# Reading a Binding Site Around One Tryptophan

## The site and the starting design

Begin with a tryptophan. It lies on a helix of a SpoIIAA-like protein from Leeuwenhoekiella, whose sequence here may be one domain of a longer chain.

Target sequence: MRVEDSPLIDFIREEHRFSFGTFYFFDNFIISEINEGELFDWNKASEVIRVGQEFYGEEGQINYISNRIHDYAIKPQDWLRFLYERQLFKTFAVVTYRKTAIYNLVIERFFYKGDIFSFDSLLEAVNFIREQNALEPANDFDKLTQLYNDNSL

The residue is Trp79, broad and aromatic, with a ring nitrogen that can hydrogen bond. What would you place against it? Look at its surroundings on the target first. Tyr103, Val106, Ile107, Phe110 and Phe111 offer a largely hydrophobic helical surface. Elsewhere the site is polar or charged, with Asp71, Arg98 and Thr100.

The binder is a small protein of 67 residues, and its first two helices do most of the touching.

Starting design: MKKKRKLNKEEKELLEALIEQFKLIVEDGEASDMSALQFRMILEYFKENQPAVMYYFEQFLKEEKKK

Helix 1 of the binder lies along Tyr103, Val106 and Phe110, and helix 2 reaches from Asp71 past Trp79 to Phe111. Structures and outcomes alike are computed, not measured, and any verdict on binding here may be mistaken. The starting design is the first incumbent, and each variant is compared with the incumbent of its moment.

## The Asp71 loop and the two helices

True or false: the variant with alanine in place of Met34, on the binder's helix 2, outperforms the incumbent in binding the target?

Prediction: False, the two roughly tie, and the incumbent stays. Met34 touches Gly37, Asp71, Tyr72 and Ala73 of the target, while the smaller alanine keeps only Asp71 and Tyr72. Nearby, the binder's Ser35 gains a hydrogen bond to Asp71. Perhaps that offsets the lost contact.

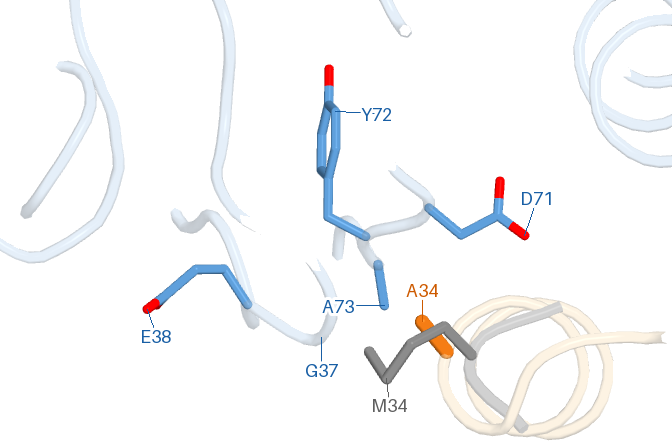
Alanine in place of Met34 near the target's Gly37, Asp71, Tyr72 and Ala73, with the old side chain gray, the new one orange and the target's residues blue. Dashes in these pictures mark polar contacts in a single prediction; the discussion ignores those that don't recur across predictions.

Now a triple variant: leucine in place of Ala17, tryptophan in place of Glu20 and arginine in place of Tyr45. Stronger binder, weaker binder, or no change?

Prediction: Weaker binder, by a large margin, so the incumbent stays. In the incumbent, Ala17 meets Val106, Glu20 meets Tyr103, and Tyr45 on helix 2 lies against Pro76 and Phe111. The variant's placement on the target is too uncertain to read new contacts. Arginine swaps an aromatic ring for a charge beside Phe111, which may hurt, but the three substitutions cannot be separated.

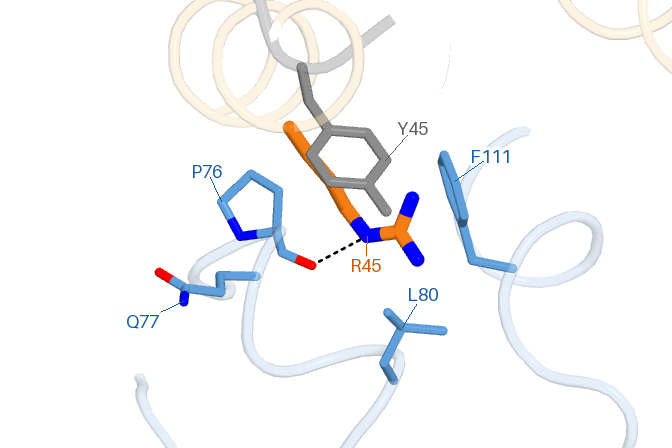
Arginine in place of Tyr45, drawn with the target's Pro76, Gln77, Leu80 and Phe111.

## From Ala73 past Trp79 to Phe110

Is the variant with histidine in place of Gln38, on helix 2, worse at binding than the incumbent?

Prediction: Yes, worse, and the incumbent stays. Gln38 lies against Ala73 and Trp79, and its side chain hydrogen bonds to the backbone of Ile74. Histidine keeps that hydrogen bond and touches Ala73 and Ile74, but loses Trp79. The binder's Ser32 also loses its packing against Asp71. The missing Trp79 contact is a likely part of the cost.

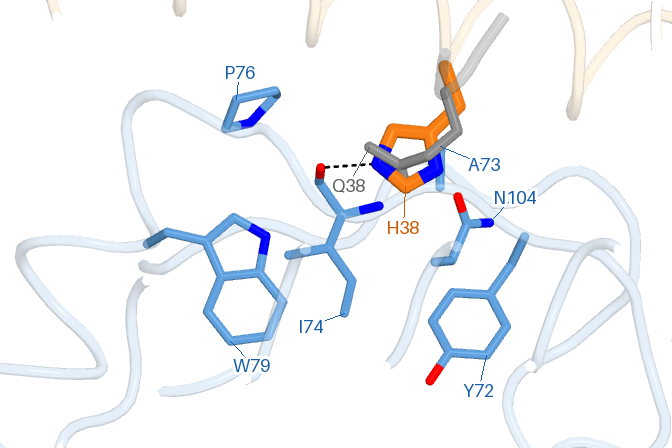
Histidine in place of Gln38, with the target's Ala73, Ile74 and Trp79 among the residues drawn.

Consider methionine in place of Leu18, valine in place of Ser32 and tryptophan in place of Phe46, all in one variant. What is your verdict: a help, a hindrance, or neither for binding the target?

Prediction: A hindrance, and a large one; the incumbent stays. Leu18 makes only faint contact with Ile107. Ser32, in the loop between the helices, hydrogen bonds to Asp71, and Phe46 on helix 2 meets Ile107, Phe110 and Phe111. The model gives no dependable placement for the variant. Valine cannot supply serine's side-chain hydrogen bond, a plausible loss, though the trio shares the blame.

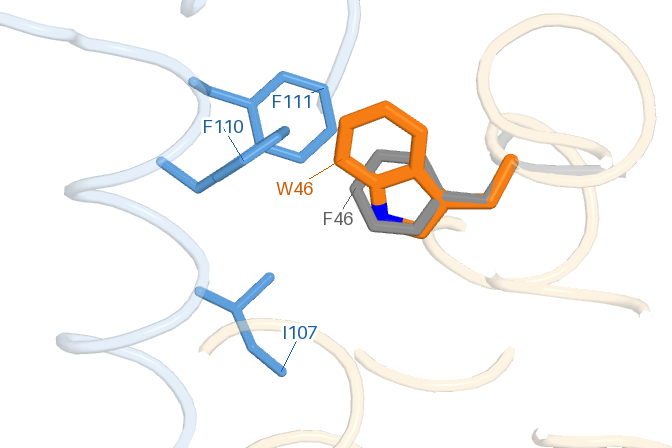
Tryptophan in place of Phe46, shown with the target's Ile107, Phe110 and Phe111.

Next come methionine in place of Glu10, leucine in place of Ser32 and arginine in place of Gln38. Does this variant still hold onto the target as well as before?

Prediction: No, it holds on far less well, and the incumbent stays. Glu10, on helix 1, only grazes Phe110 and Lys113. Ser32 has its hydrogen bond to Asp71, and Gln38 has its contacts with Ala73, Ile74 and Trp79. No trustworthy pose shows what replaces them. Leucine, like valine, lacks the hydroxyl that serves Ser32, but this result cannot isolate that effect.

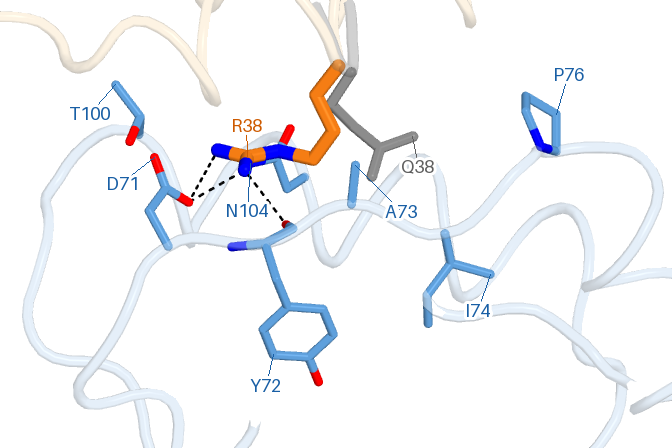
Arginine in place of Gln38, with the target's Asp71, Ala73, Ile74 and Thr100 among the residues drawn.

True or false: a variant with lysine in place of Leu14, phenylalanine in place of Leu24 and glutamate in place of Ser35 outperforms the incumbent?

Prediction: False, it underperforms, and the incumbent stays. On helix 1, Leu14 touches Phe110, and Leu24 touches Lys99, Thr100 and Tyr103. On helix 2, Ser35 hydrogen bonds to Thr100. The new complex is not modelled with confidence. A charged lysine is a poor match for Phe110, which may contribute, but nothing here tests it alone.

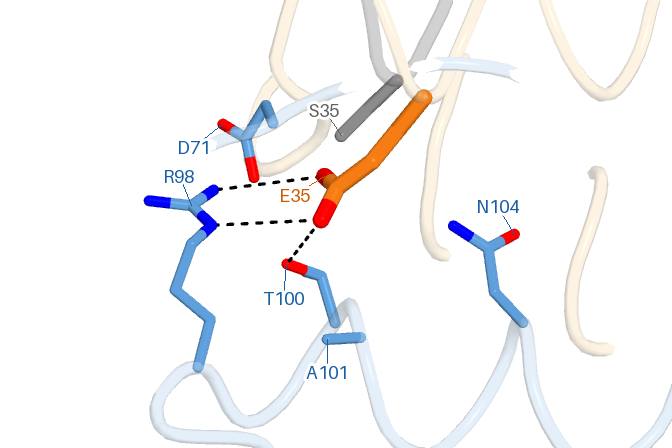
Glutamate in place of Ser35, drawn with the target's Asp71, Arg98, Thr100 and Asn104 among others.

Sort this one: valine in place of Leu18, tryptophan in place of Gln38 and serine in place of Ile42. Stronger, weaker, or no change?

Prediction: Weaker binder; the incumbent stays. Leu18 has its faint touch on Ile107, Gln38 its place by Ala73 and Trp79, and Ile42 on helix 2 sits against both Trp79 and Ile107. The variant's contacts cannot be read reliably. Small, polar serine probably suits those two hydrophobic neighbours less well than isoleucine does, yet the tryptophan may matter just as much.

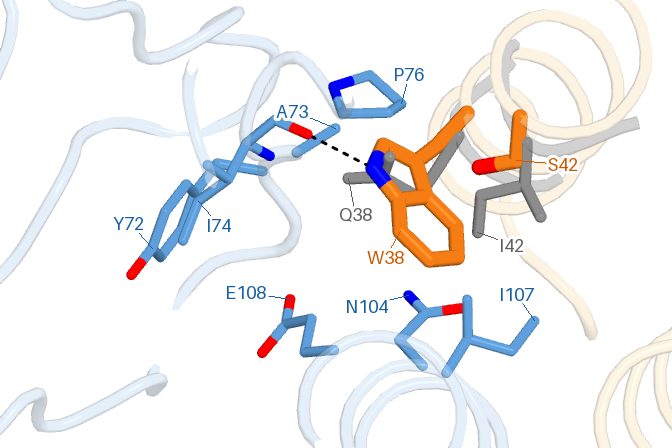
Tryptophan in place of Gln38 and serine in place of Ile42, with the target's Ala73, Ile74, Asn104 and Ile107 among the residues drawn.

## The Thr100 and Arg98 corner

Is the variant carrying leucine in place of Gln21, alanine in place of Met34 and aspartate in place of Ser35 worse at binding than the incumbent?

Prediction: No, it's better, by a large margin. All three substitutions are carried forward. On helix 1, Gln21 gives up hydrogen bonds to the backbone of Thr100 and to Asn104, while Leu21 still lies against Thr100 and Tyr103. Ala34 again keeps Asp71 and Tyr72. Asp35 keeps the hydrogen bond to Thr100 and adds a salt bridge with Arg98, despite sitting near the like-charged Asp71. That opposite-charge pairing is a reasonable source of gain. The alanine roughly ties when tried alone, so Leu21, Asp35 or the combination seems more likely to matter.

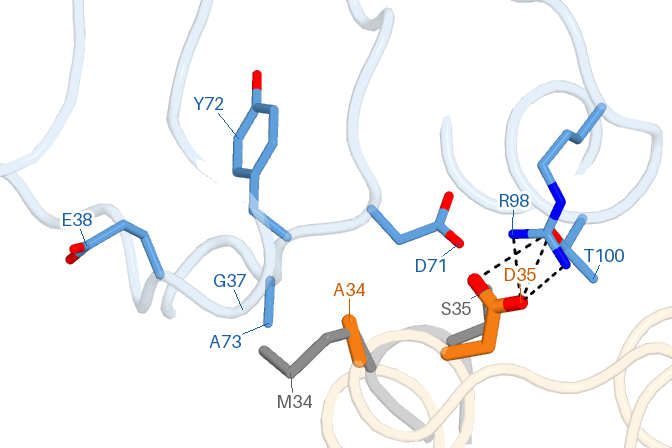
Alanine in place of Met34 and aspartate in place of Ser35, with the target's Asp71, Arg98 and Thr100 among the residues drawn.

Return to position 38 in this new incumbent and put asparagine in place of Gln38. A help, a hindrance, or neither?

Prediction: Neither, really; the two come out about level, and the incumbent stays. Gln38 now touches Ala73 and Ile74 but no longer Trp79. Asparagine keeps Ala73 and the hydrogen bond to the backbone of Ile74. It carries the same amide group on a shorter side chain, which may explain the tie. Small contact gains and losses elsewhere give no clear direction.

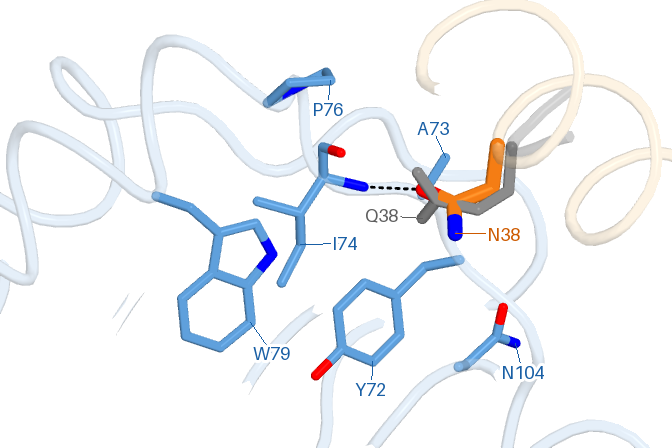
Asparagine in place of Gln38, shown with the target's Ala73, Ile74, Trp79 and Asn104 among others.

Does the variant with proline in place of Ser32, in the loop before helix 2, hold onto the target as well as before?

Prediction: No, it holds on far less well, and the incumbent stays. Ser32 touches Asp71 and hydrogen bonds to it. Proline still touches Asp71 and even reaches Arg98, but the hydrogen bond is gone. Proline has no hydroxyl with which to replace it, a likely part of the loss. The contacts alone do not fully account for so large a drop.

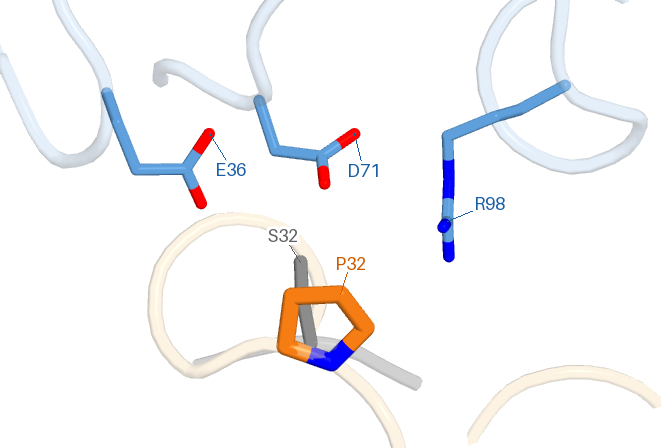
Proline in place of Ser32, drawn with the target's Glu36, Asp71 and Arg98.

## The Val106 to Phe110 surface

True or false: isoleucine in place of Leu14, glutamine in place of Glu20 and arginine in place of Tyr56 together give a variant that outperforms the incumbent?

Prediction: True, it outperforms it, and all three substitutions are carried forward. Leu14 meets Ile107 and Phe110; Ile14 meets both and adds Val106. Gln20 touches Tyr103 just as Glu20 does. Position 56, on helix 3, has no steady contact with the target before or after. The added hydrophobic contact at position 14 is the most visible gain, but the trio is never split, so the credit stays shared.

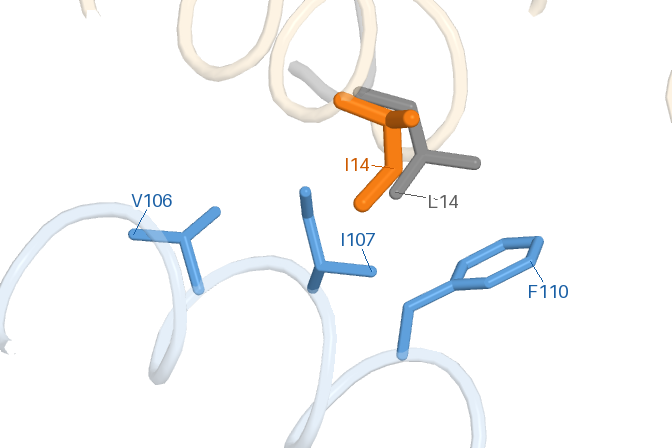
Isoleucine in place of Leu14, with the target's Val106, Ile107 and Phe110.

Stay on helix 1: histidine in place of Glu10, methionine in place of Leu21 and alanine in place of Leu24. Stronger, weaker, or no change?

Prediction: Weaker binder, by a wide margin; the incumbent stays. His10 touches Phe110, as Glu10 does. Met21 keeps Tyr103 but trades Thr100 for Asn104. Leu24 meets Lys99, Thr100 and Tyr103, whereas Ala24 has only a trace of contact with Thr100. Alanine is simply smaller, so this lost contact is a plausible cause, though not an isolated one.

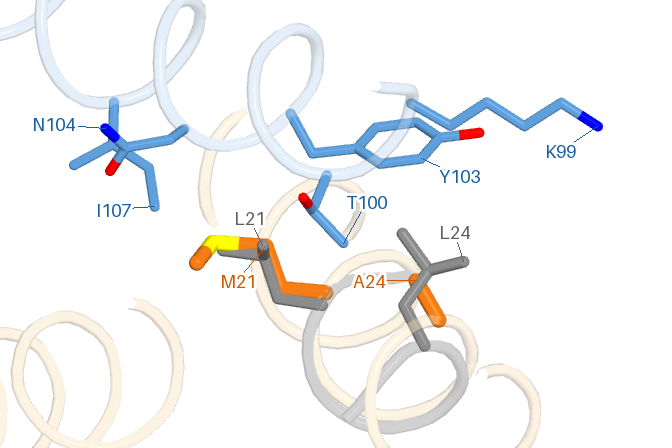
Methionine in place of Leu21 and alanine in place of Leu24, with the target's Lys99, Thr100, Tyr103 and Asn104 among the residues drawn.

## Beside Ala73 and Trp79

Is the variant with isoleucine in place of Leu37, on helix 2, worse at binding than the incumbent?

Prediction: No, they're comparable, and the incumbent stays. Leu37 rests against Ala73, and Ile37 makes only marginal contact there. The two side chains are similar in size and equally hydrophobic, and this one contact seems to count for little.

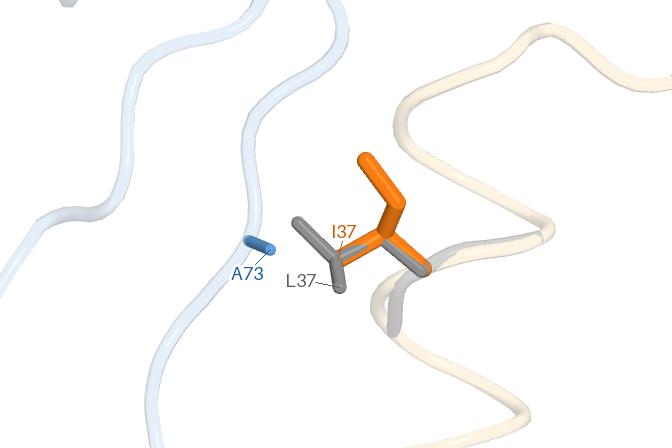
Isoleucine in place of Leu37 beside the target's Ala73.

What, then, of tyrosine in place of Gln38: a help, a hindrance, or neither?

Prediction: A help, and the substitution is carried forward. Gln38 touches Ala73 and Trp79 and hydrogen bonds to the backbone of Ile74. Tyr38 gives up that bond but touches Ala73, Ile74, Trp79 and Asn104, and hydrogen bonds to Trp79 and Glu108. Tyrosine brings both an aromatic ring and a hydroxyl, which probably suits this mixed surface. The binder's Tyr45 and Phe46 also gain contact with Trp79, while Ala34 loses Tyr72 and Leu37 loses Ala73.

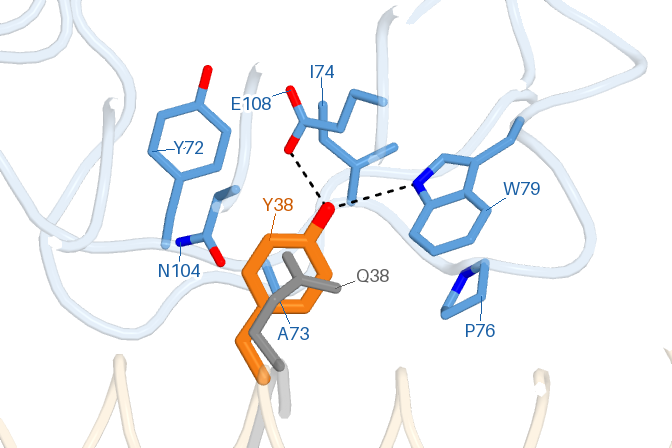
Tyrosine in place of Gln38, with the target's Ala73, Trp79, Asn104 and Glu108 among the residues drawn.

## The hydrophobic faces of both helices

Put aspartate in place of Glu10, valine in place of Ile14 and leucine in place of Ala17. Does this variant hold onto the target as well as before?

Prediction: No, it holds on far less well, and the incumbent stays. Glu10 touches Phe110, Ile14 spans Val106, Ile107 and Phe110, and Ala17 meets Tyr103, Val106 and Ile107. The variant has no reliable pose of its own. Leucine may be too bulky where alanine already makes three contacts, but its neighbours change too.

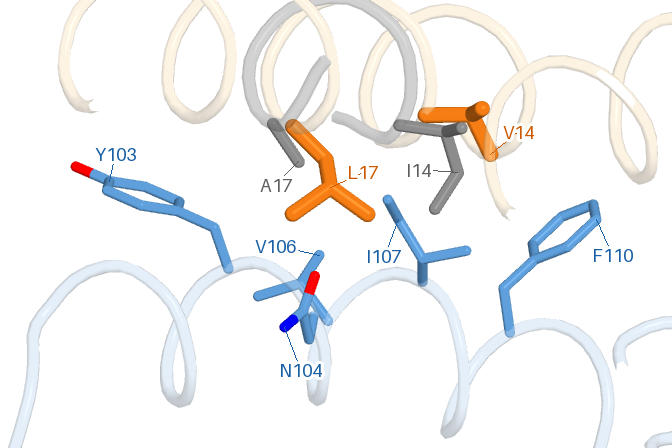
Leucine in place of Ala17 and valine in place of Ile14, with the variant laid onto the earlier design's pose near the target's Tyr103, Val106, Ile107 and Phe110.

True or false: glutamate in place of Ile42, leucine in place of Tyr45 and tryptophan in place of Phe46 make a variant that outperforms the incumbent?

Prediction: False, it underperforms by a large margin, and the incumbent stays. Ile42 meets Trp79 and Ile107; Tyr45 meets Pro76, Gln77, Trp79 and Phe111; Phe46 meets Trp79, Ile107 and Phe111. The replacement contacts cannot be modelled dependably. A charged glutamate is a likely misfit between Trp79 and Ile107, though all three substitutions strike the same surface.

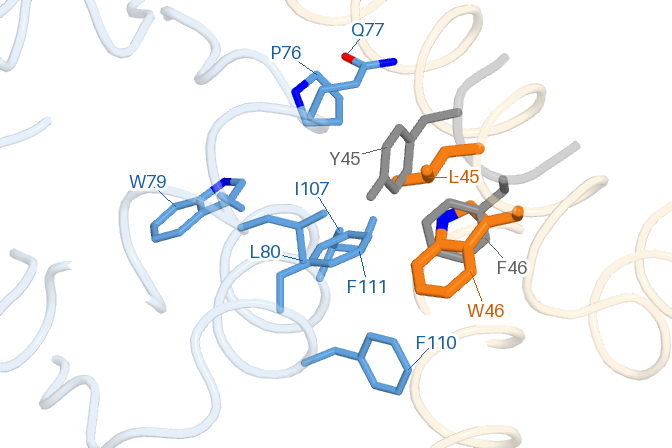
Leucine in place of Tyr45 and tryptophan in place of Phe46, with the target's Pro76, Trp79, Ile107 and Phe111 among the residues drawn.

The overall best is therefore the incumbent with Ile14, Gln20, Leu21, Ala34, Asp35, Tyr38 and Arg56, predicted to bind far better than the starting design.

Final design: MKKKRKLNKEEKEILEALIQLFKLIVEDGEASDADALYFRMILEYFKENQPAVMYRFEQFLKEEKKK

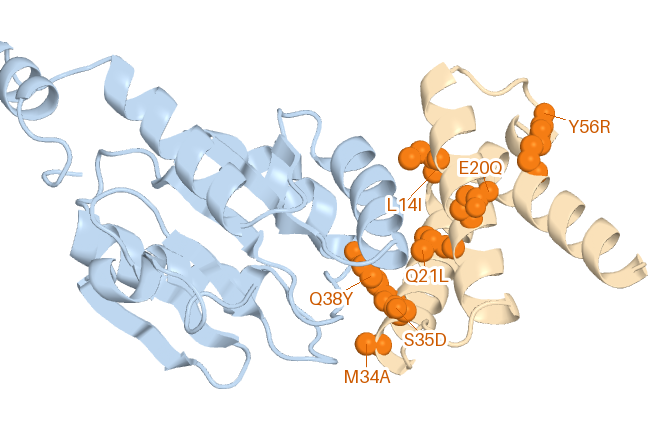
The whole final complex, target pale blue and binder pale orange, with the side chains that differ from the start as orange spheres.

## What this target wants from a binder

On helix 1, the predictions favor a hydrophobic face: Ile14, Ala17, Leu21 and Leu24 against the target's Thr100, Tyr103, Val106, Ile107 and Phe110. Leucine at 17 appears only in variants that fare far worse, always with company, so keeping that position small is sensible but unproven advice.

Around the polar corner, they favor Ser32, with its hydrogen bond to Asp71. Proline there is the clearest single substitution to avoid; valine and leucine also appear in losing variants, but never alone. Aspartate at 35 can pair with Arg98 and belongs to a much improved trio. Glutamate belongs to a losing one, so negative charge alone is no guarantee. Positions 34 and 37 tolerate the single changes tried.

Against Trp79, tyrosine at 38 is the best-supported choice because it is tested alone. Histidine is predicted to be worse, asparagine about equal to glutamine, and arginine and tryptophan remain unresolved within their groups. Beside it, Ile42, Tyr45 and Phe46 form a hydrophobic and aromatic patch. Every variant that disturbs it loses, always through grouped substitutions, so the predictions favor leaving it intact and keeping charge out of it.